Target, an HTH merR-type domain-containing protein from a Gemmatimonadota bacterium: MPSAPDPLVTLRRHAAAAPWSGRELVALADRLLTAAGRPPERPMSLRTLHFYVASEVIQPPHGRGAGAGWGYPHLVELLASRVRQAAGERLESIAERRRSATLGDLEVAVATALAVALPAPAPPDPPVPAAPDDIEEWREFAPARGVVLRLASGHPLLDDPRRLAALLDGLAREAAPPTRES

Starting design, a 74-residue minibinder: RRRGERYEQLPFFIYLPAENGFDGPRHRRAMLRGLREMRRRGADRMEIYLDPDGNLYIDLYISEENRRRRARRR

The predicted pose of the binder on its target:
């Protein structure tokens, strides 16, 4: 009877394919979960990913928006969060557990939960057609030098130009350096 | 991509959950705190994110050039 490859070793091989875009990361996580017999009810989206960062179950990416980079620790945290959430654990508990865990602890938990069939790293995801529920892009504004505001597509401020303008103006005014007021 | 423009993310992170689904007084105060910390730490890039639920994330970055410049002045 052939034994399955060591799932921890297989999981760690994905580190060589990092960094990923947010879309690549969620697509990879979906594929890994599906291959392990745990398909999500719906494909994960950038909204899912950002919600998990907001819930502190995943650390923030390196950068954000178009320049954001997601690394191997993010993949492990995302998989661990999905496995625990599917088992009924509340996001607050998952976040607390992440704060007290090492990356290695999370790797072991993920490898144990997904032992059935972790696939080896794949080539970059093929282009995925836009799904109606995906957070597609961030809308970017630069109210001042060195200050970038990004609103997710669909953010209510994008449909409220008076509030958006007031926010941008306030940021520009407060960001003005005392020595380089123009 | 510009070769000399490398940024390091500072150990500063603000997360605030939504307040009424979008921008509110707490989010404004957090943005202002981010700007103050940007100047205090010598950061030259601040990124603010508002997701569809209105959650706020703030990260600060410093270029390698500015980090070396500040070290020489101080």
């Amino acid at each position: 009877m052939p034994s399955a490859p060591d799932p921890l070793v297989t999981l760690r091989r994905h580190a060589a394919a990092a960094p990923w875009s947010g879309r690549e990361l969620v697509a990879l996580a979906d594929r890994l979960l599906t291959a392990a017999g745990r398909p999500p009810e719906r494909p994960m989206s950038l909204r899912t990913l950002h919600f998990y960062v907001a819930s502190e179950v995943i650390q923030p990416p390196h950068g954000r928006g178009a320049g954001a980079g997601w690394g191997y620790p993010h993949l492990v945290e995302l998989l661990a969060s999905r496995v625990r959430q599917a088992a009924g654990e509340r996001l607050e508990s998952i976040a607390e557990r992440r704060r007290s865990a090492t990356l290695g602890d999370l790797e072991v938990a993920v490898a144990t939960a997904l032992a059935v069939a972790l696939p080896a790293p794949a080539p970059p995801d093929p282009p995925v057609p836009a799904a109606p529920d995906d957070i597609e892009e961030w809308r970017e504004f630069a109210p001042a030098r060195g200050v970038v505001l990004r609103l997710a597509s669909g953010h209510p401020l994008l449909d409220d130009p008076r509030r958006l303008a007031a926010l941008l103006d306030g940021l520009a005014r407060e960001a003005a350096p005392p020595t380089r007021e123009s | 991509r510009r070769r000399g423009e490398r940024y390091e993310q500072l150990p500063f992170f603000i997360y605030l959950p939504a307040e009424n689904g979008f921008d509110g007084p707490r989010h404004r105060r957090a943005m202002l705190r981010g700007l103050r910390e940007m100047r205090r730490r010598g950061a030259d890039r601040m990124e603010i994110y508002l997701d569809p639920d209105g959650n706020l994330y703030i990260d600060l970055y410093i270029s390698e050039e500015n980090r070396r410049r500040r070290a020489r002045r101080r």

The site centered on a target strand, V147 to A152. Beside it lay a loop containing H155 and a helical surface that included L157, R163, L167, L171 and E174, while H50, V53, R64 and W138 formed another flank. The starting binder paired its third strand with the target strand through backbone hydrogen bonds and laid its first helix against target L167, L171 and E174. All structures here were modeled, so every effect on binding is a prediction and not a measurement.

## Step 1: Positions 32, 35 and 49

The binder mutations L32->K, L35->E and Y49->F gave a large predicted loss. In the helix, K32 kept little of leucine's contact with target E174. E35 still met target E174 and A175 and hydrogen-bonded to the A175 backbone, but it placed one acid beside another, a plausible cost. On the strand, F49 lost the tyrosine's hydrogen bond to target R150. The binder shifted, and the starting design remained the incumbent, the best so far.

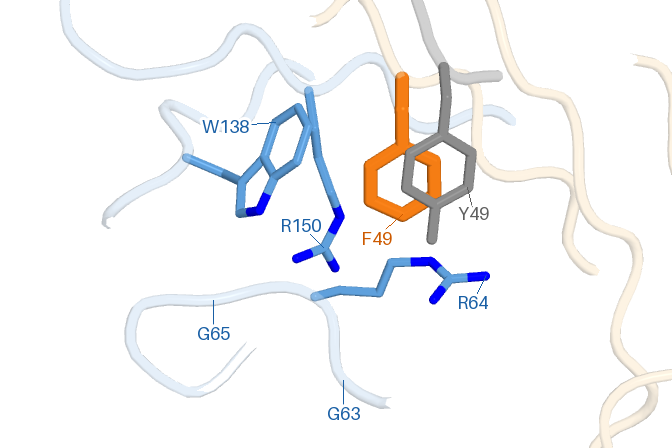
Y49->F near target R64, W138 and R150, with the old side chain gray, the new one orange and target residues blue. In every panel, a dashed line is a polar contact in that particular model; the description keeps to bonds found in a majority of the models.

## Step 2: Positions 24, 46 and 49

Together, G24->Y, M46->I and Y49->F were predicted to be helpful. Glycine had made no lasting contact from the helix, whereas Y24 lay against target L157, R163 and L167 and hydrogen-bonded to the R163 backbone. I46 preserved the strand pairing and added contact with target V147. F49 stayed against target R64, W138 and R150, and the binder settled into a new position. Added nonpolar burial probably helped, although no mutation was tested alone. All three were carried forward.

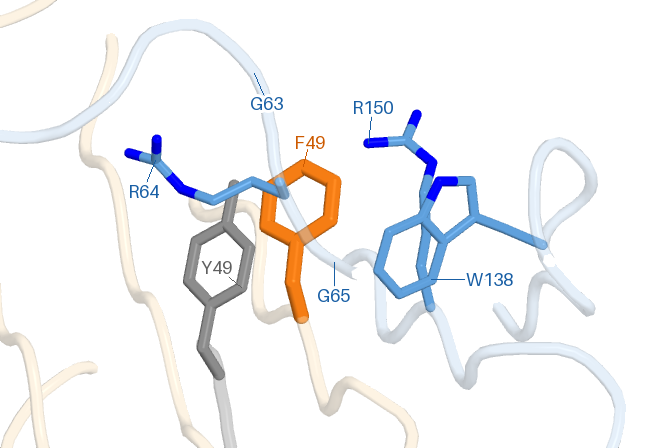
Y49->F among target R64, W138 and R150.

## Step 3: Positions 27 and 57

A predicted gain followed H27->N and Y57->W. Neither histidine nor asparagine at helix position 27 engaged the target consistently. On the fourth strand, tyrosine had rested against target R64, and the larger tryptophan reached V53 as well. That broader coverage was the likelier explanation, though an effect of N27 within the binder could not be excluded. This design became the incumbent.

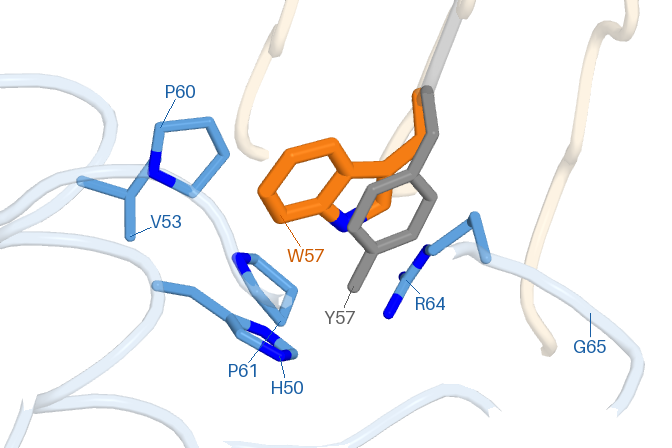
Y57->W beside target H50, V53 and R64.

## Step 4: Positions 31 and 45

M31->L with R45->H was predicted to be harmful. The long, flexible methionine in the helix had spanned target L167 and L171, but leucine reached only L167. On the strand, H45 removed a positive charge near target R150 and hydrogen-bonded to the G146 backbone. Those apparent benefits may have been outweighed by thinner helix packing or by the accompanying shift of the binder. The incumbent stood.

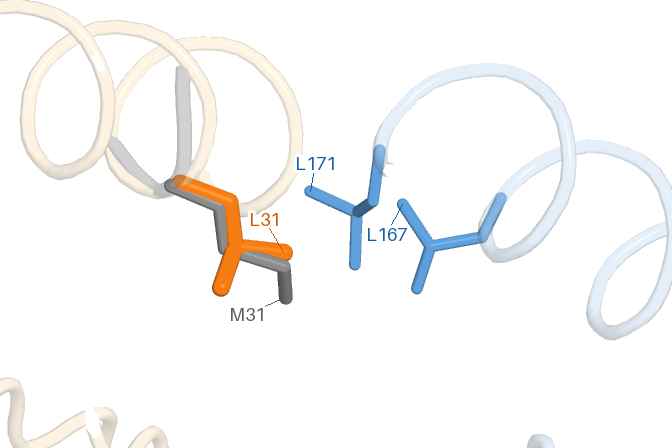
M31->L near target L167 and L171, with the old binder superimposed on the new pose.

## Step 5: Positions 24, 35 and 52

The combination of Y24->F, L35->D and P52->S produced a predicted loss and was dropped. F24 retained the tyrosine's neighbors, and S52, in a loop, traded contact with target A152 for hydrogen bonding to E136. Position 35 looked more costly: leucine had covered target V147, L171 and E174, while the short, charged aspartate met only the like-charged E174.

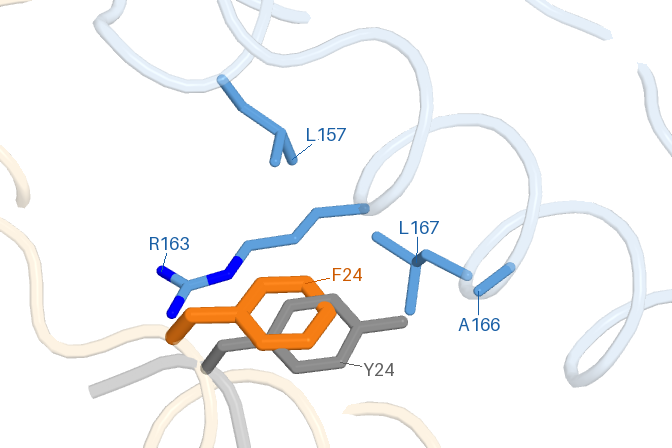
Y24->F against target L157, R163 and L167.

## Step 6: Positions 32 and 35

L32->Y and L35->V were predicted to be harmless, leaving the incumbent in place. Y32 extended the contact with target E174 to G170 and L171. The smaller V35 gave up target V147 and L171 but stayed near E174 and reached A175. Wider coverage by one helix residue may have offset the retreat of the other.

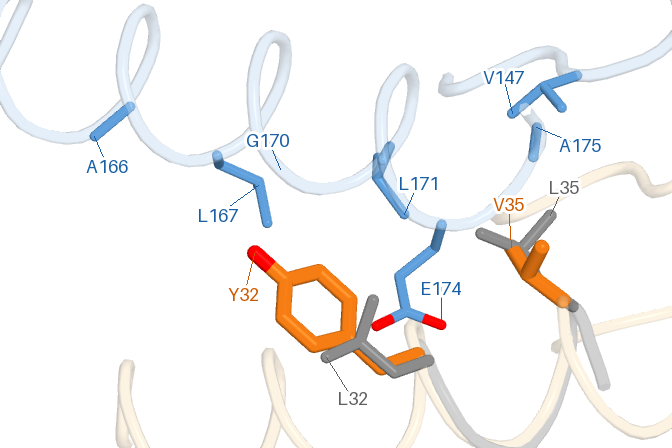
L35->V and L32->Y near target V147, G170, L171, E174 and A175.

## Step 7: Positions 24 and 59

With Y24->V and D59->W came a large predicted loss. Valine only grazed target R163, abandoning L157 and L167, and the binder moved. On the fourth strand, aspartate had been marginally in touch with target R64, and tryptophan found no stable partner. Valine was probably too short for the patch that tyrosine had covered, and it also suits helices poorly. Neither mutation was kept.

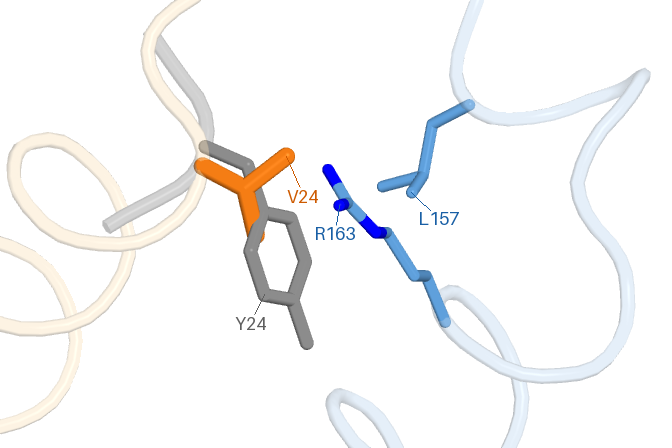
Y24->V near target L157 and R163, with the old binder superimposed on the new pose.

## Step 8: Positions 35 and 47

L35->E and E47->S were predicted to be very harmful. E35 lost target V147 and set a carboxylate against nonpolar L171 and acidic E174. On the paired strand, serine could not replace the salt bridge from E47 to target R150. Either change in charge could have been responsible, and both were discarded.

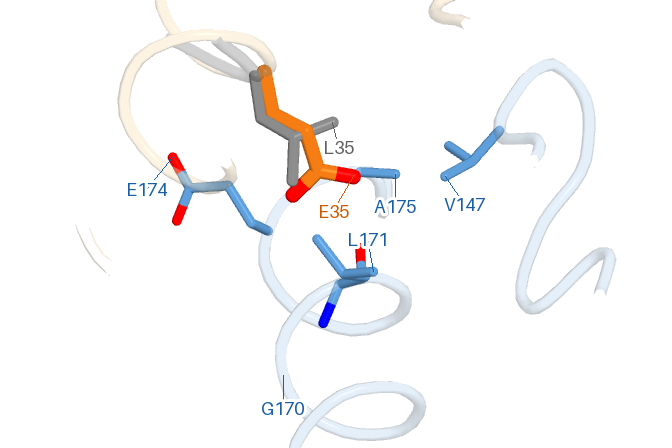
L35->E near target V147, L171 and E174, with the old binder superimposed on the new pose.

## Step 9: Positions 22 and 50

The pair F22->I and L50->I brought a large predicted loss and went no further. In the loop before the helix, I22 stayed beside target H155 but exchanged L157 for P156. I50 maintained the strand's backbone hydrogen bonds while losing target L149. Binder Y24 and R28 also came away from target L167, suggesting that side-chain shape mattered here even when nonpolar character was conserved.

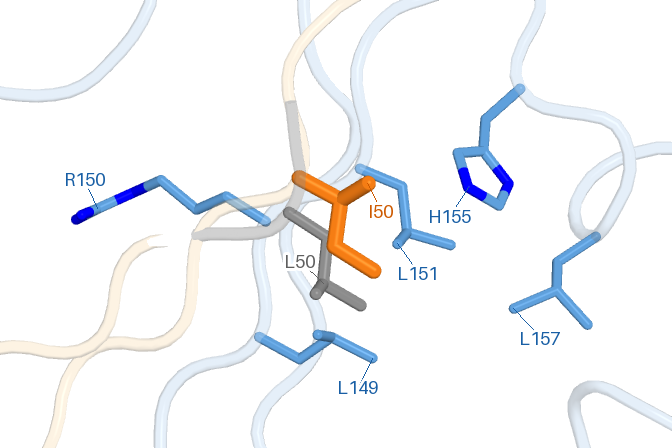
L50->I near target L149, L151 and H155.

## Step 10: Positions 46 and 59

I46->S plus D59->R was predicted to be harmful. Serine preserved backbone pairing with target G146 and V148 but lost the isoleucine's contact with V147. R59 formed a salt bridge with target D133, and as the binder shifted, its F13 and Y15 left target V53 and H50. The new ion pair apparently did not repay the lost packing, and the incumbent was retained.

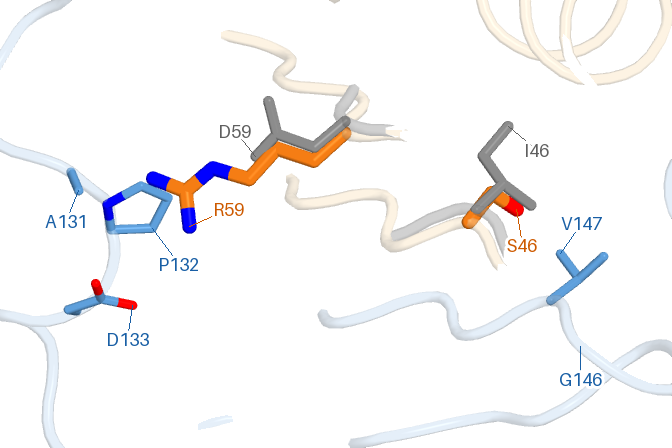
I46->S and D59->R near target D133, G146 and V147, with the old binder superimposed on the new pose.

## Step 11: Positions 24, 50 and 51

A large predicted loss accompanied Y24->R, L50->K and D51->E, so none was adopted. R24 made no sustained contact, perhaps because nearby target R163 repelled it. K50 kept the leucine's partners and reached target L167, but it brought a charge into largely nonpolar surroundings. E51 made a backbone hydrogen bond to target H155, evidently too little to compensate.

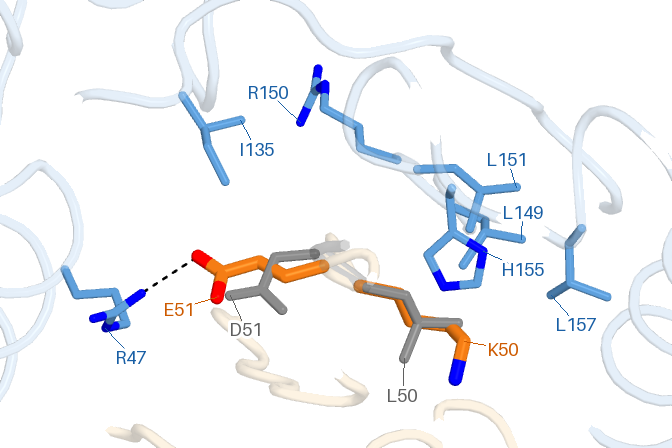
L50->K and D51->E near target L149, L151 and H155, with the old binder superimposed on the new pose.

## Step 12: Positions 51 and 53

D51->I and D53->N resulted in a predicted loss. These aspartates, at the end of the paired strand and in the following loop, had only brushed the target. I51 now met target A131 and I135, and N53 lay loosely near V128 and P129. The binder moved, taking its F13 and Y15 away from target V53 and H50, so the new contacts may have come at the expense of better ones. The incumbent was unchanged.

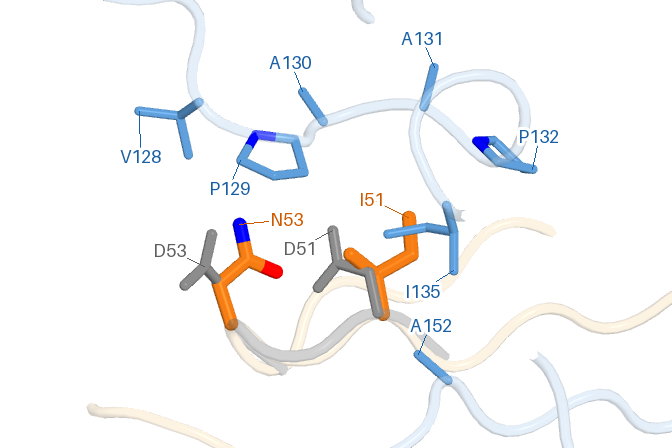
D51->I and D53->N near target V128, P129, A131 and I135, with the old binder superimposed on the new pose.

## Step 13: Positions 24 and 46

Y24->R, this time with I46->L, was predicted to be strongly harmful and was set aside. Arginine again failed to engage the patch formed by target L157, R163 and L167. L46 held the backbone pairing but not target V147, which binder L35 also lost. Nonpolar packing thus appeared to weaken at both ends of the helix.

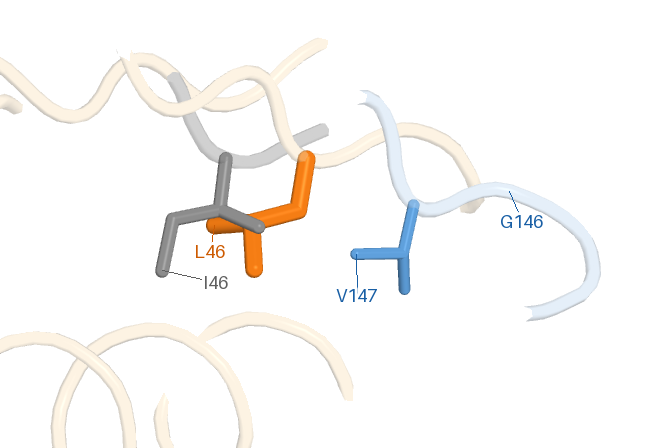
I46->L beside target G146 and V147.

## Step 14: Positions 24, 49 and 62

Y24->L, F49->Y and I62->V made essentially no predicted difference, and the incumbent stayed. Unlike valine or arginine, leucine at position 24 reached target L157, R163 and L167, suggesting that a sufficiently long nonpolar side chain could stand in for the ring. Y49 restored the hydrogen bond to target R150 without evident benefit. Position 62, on the fourth strand, had no regular target partner before or after.

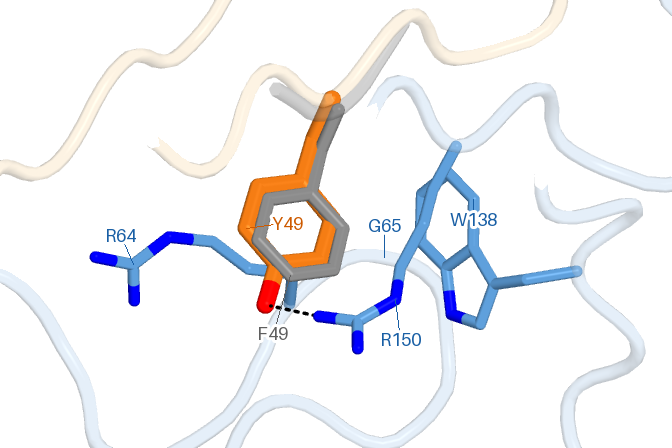
F49->Y among target R64, W138 and R150.

## Step 15: Positions 13 and 22

The loop mutations F13->L and F22->L led to a large predicted loss. L13 kept target V53 and added A54, so its contacts offered no clear explanation. L22 repeated the behavior of isoleucine in step 9: it exchanged target L157 for P156, while binder Y24 and R28 lost target L167. The recurrence suggested that the phenylalanine ring helped seat the start of the helix. The incumbent kept both phenylalanines.

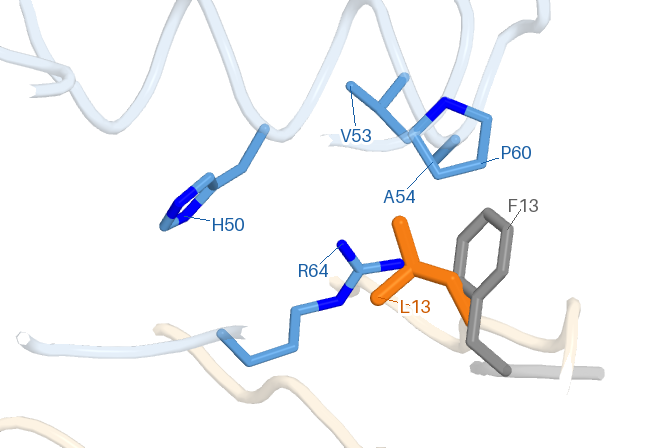
F13->L near target H50, V53 and A54.

## Step 16: Positions 32 and 36

L32->Y combined with R36->H was predicted to be neutral. Tyrosine again spread across target G170, L171 and E174, while histidine, one helical turn along, gave up the arginine's salt bridge to E174. Either that bridge contributed little or the added packing balanced its removal. The incumbent was not displaced.

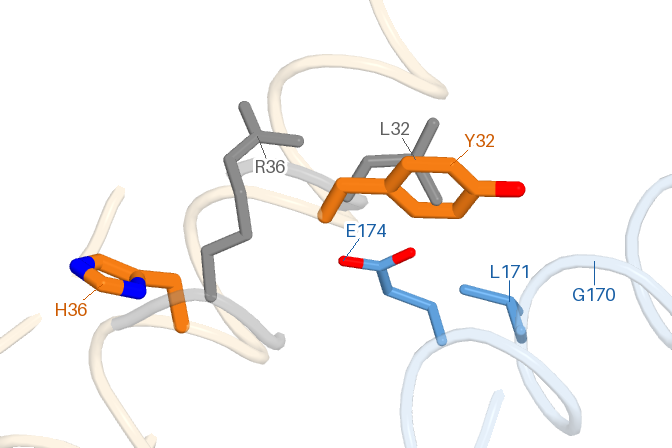
L32->Y and R36->H near target G170, L171 and E174.

## What the target favored

The best design overall was the incumbent from step 3: RRRGERYEQLPFFIYLPAENGFDYPRNRRAMLRGLREMRRRGADRIEIFLDPDGNLWIDLYISEENRRRRARRR

It carried G24->Y, H27->N, M46->I, Y49->F and Y57->W, a large predicted gain over the start, and its interface was modeled with confidence.

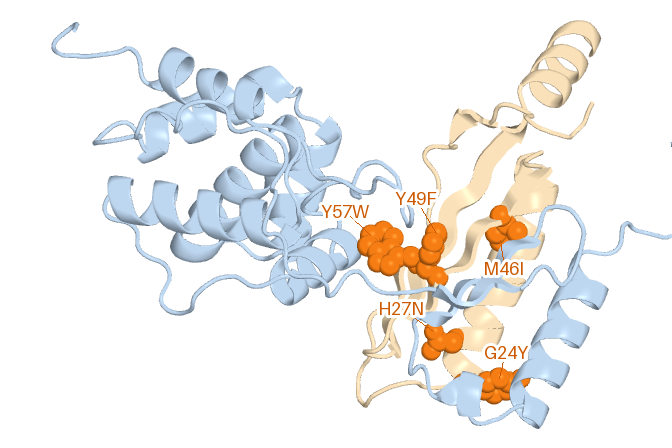
The final complex, with the target pale blue, the binder pale orange and side chains that differ from the start shown as orange spheres.

Because mutations came in groups, the preferences at single positions remained inferences. The predictions favored a binder strand paired with the target through positions 46, 48 and 50, with isoleucine at 46 against target V147, leucine at 50 against L149 and L151, and glutamate at 47 opposite R150. Phenylalanine or tyrosine suited position 49, and tryptophan at 57 covered target V53 and R64.

Against the target's helical surface, they favored phenylalanine at binder position 22, a large nonpolar or aromatic residue such as tyrosine or leucine at 24, methionine at 31, leucine or tyrosine at 32, and a nonpolar residue at 35. They argued against acids at 35 near target E174, valine or arginine at 24, isoleucine or leucine at 22, lysine at 50, and new peripheral contacts that drew binder F13 and Y15 away from target V53 and H50.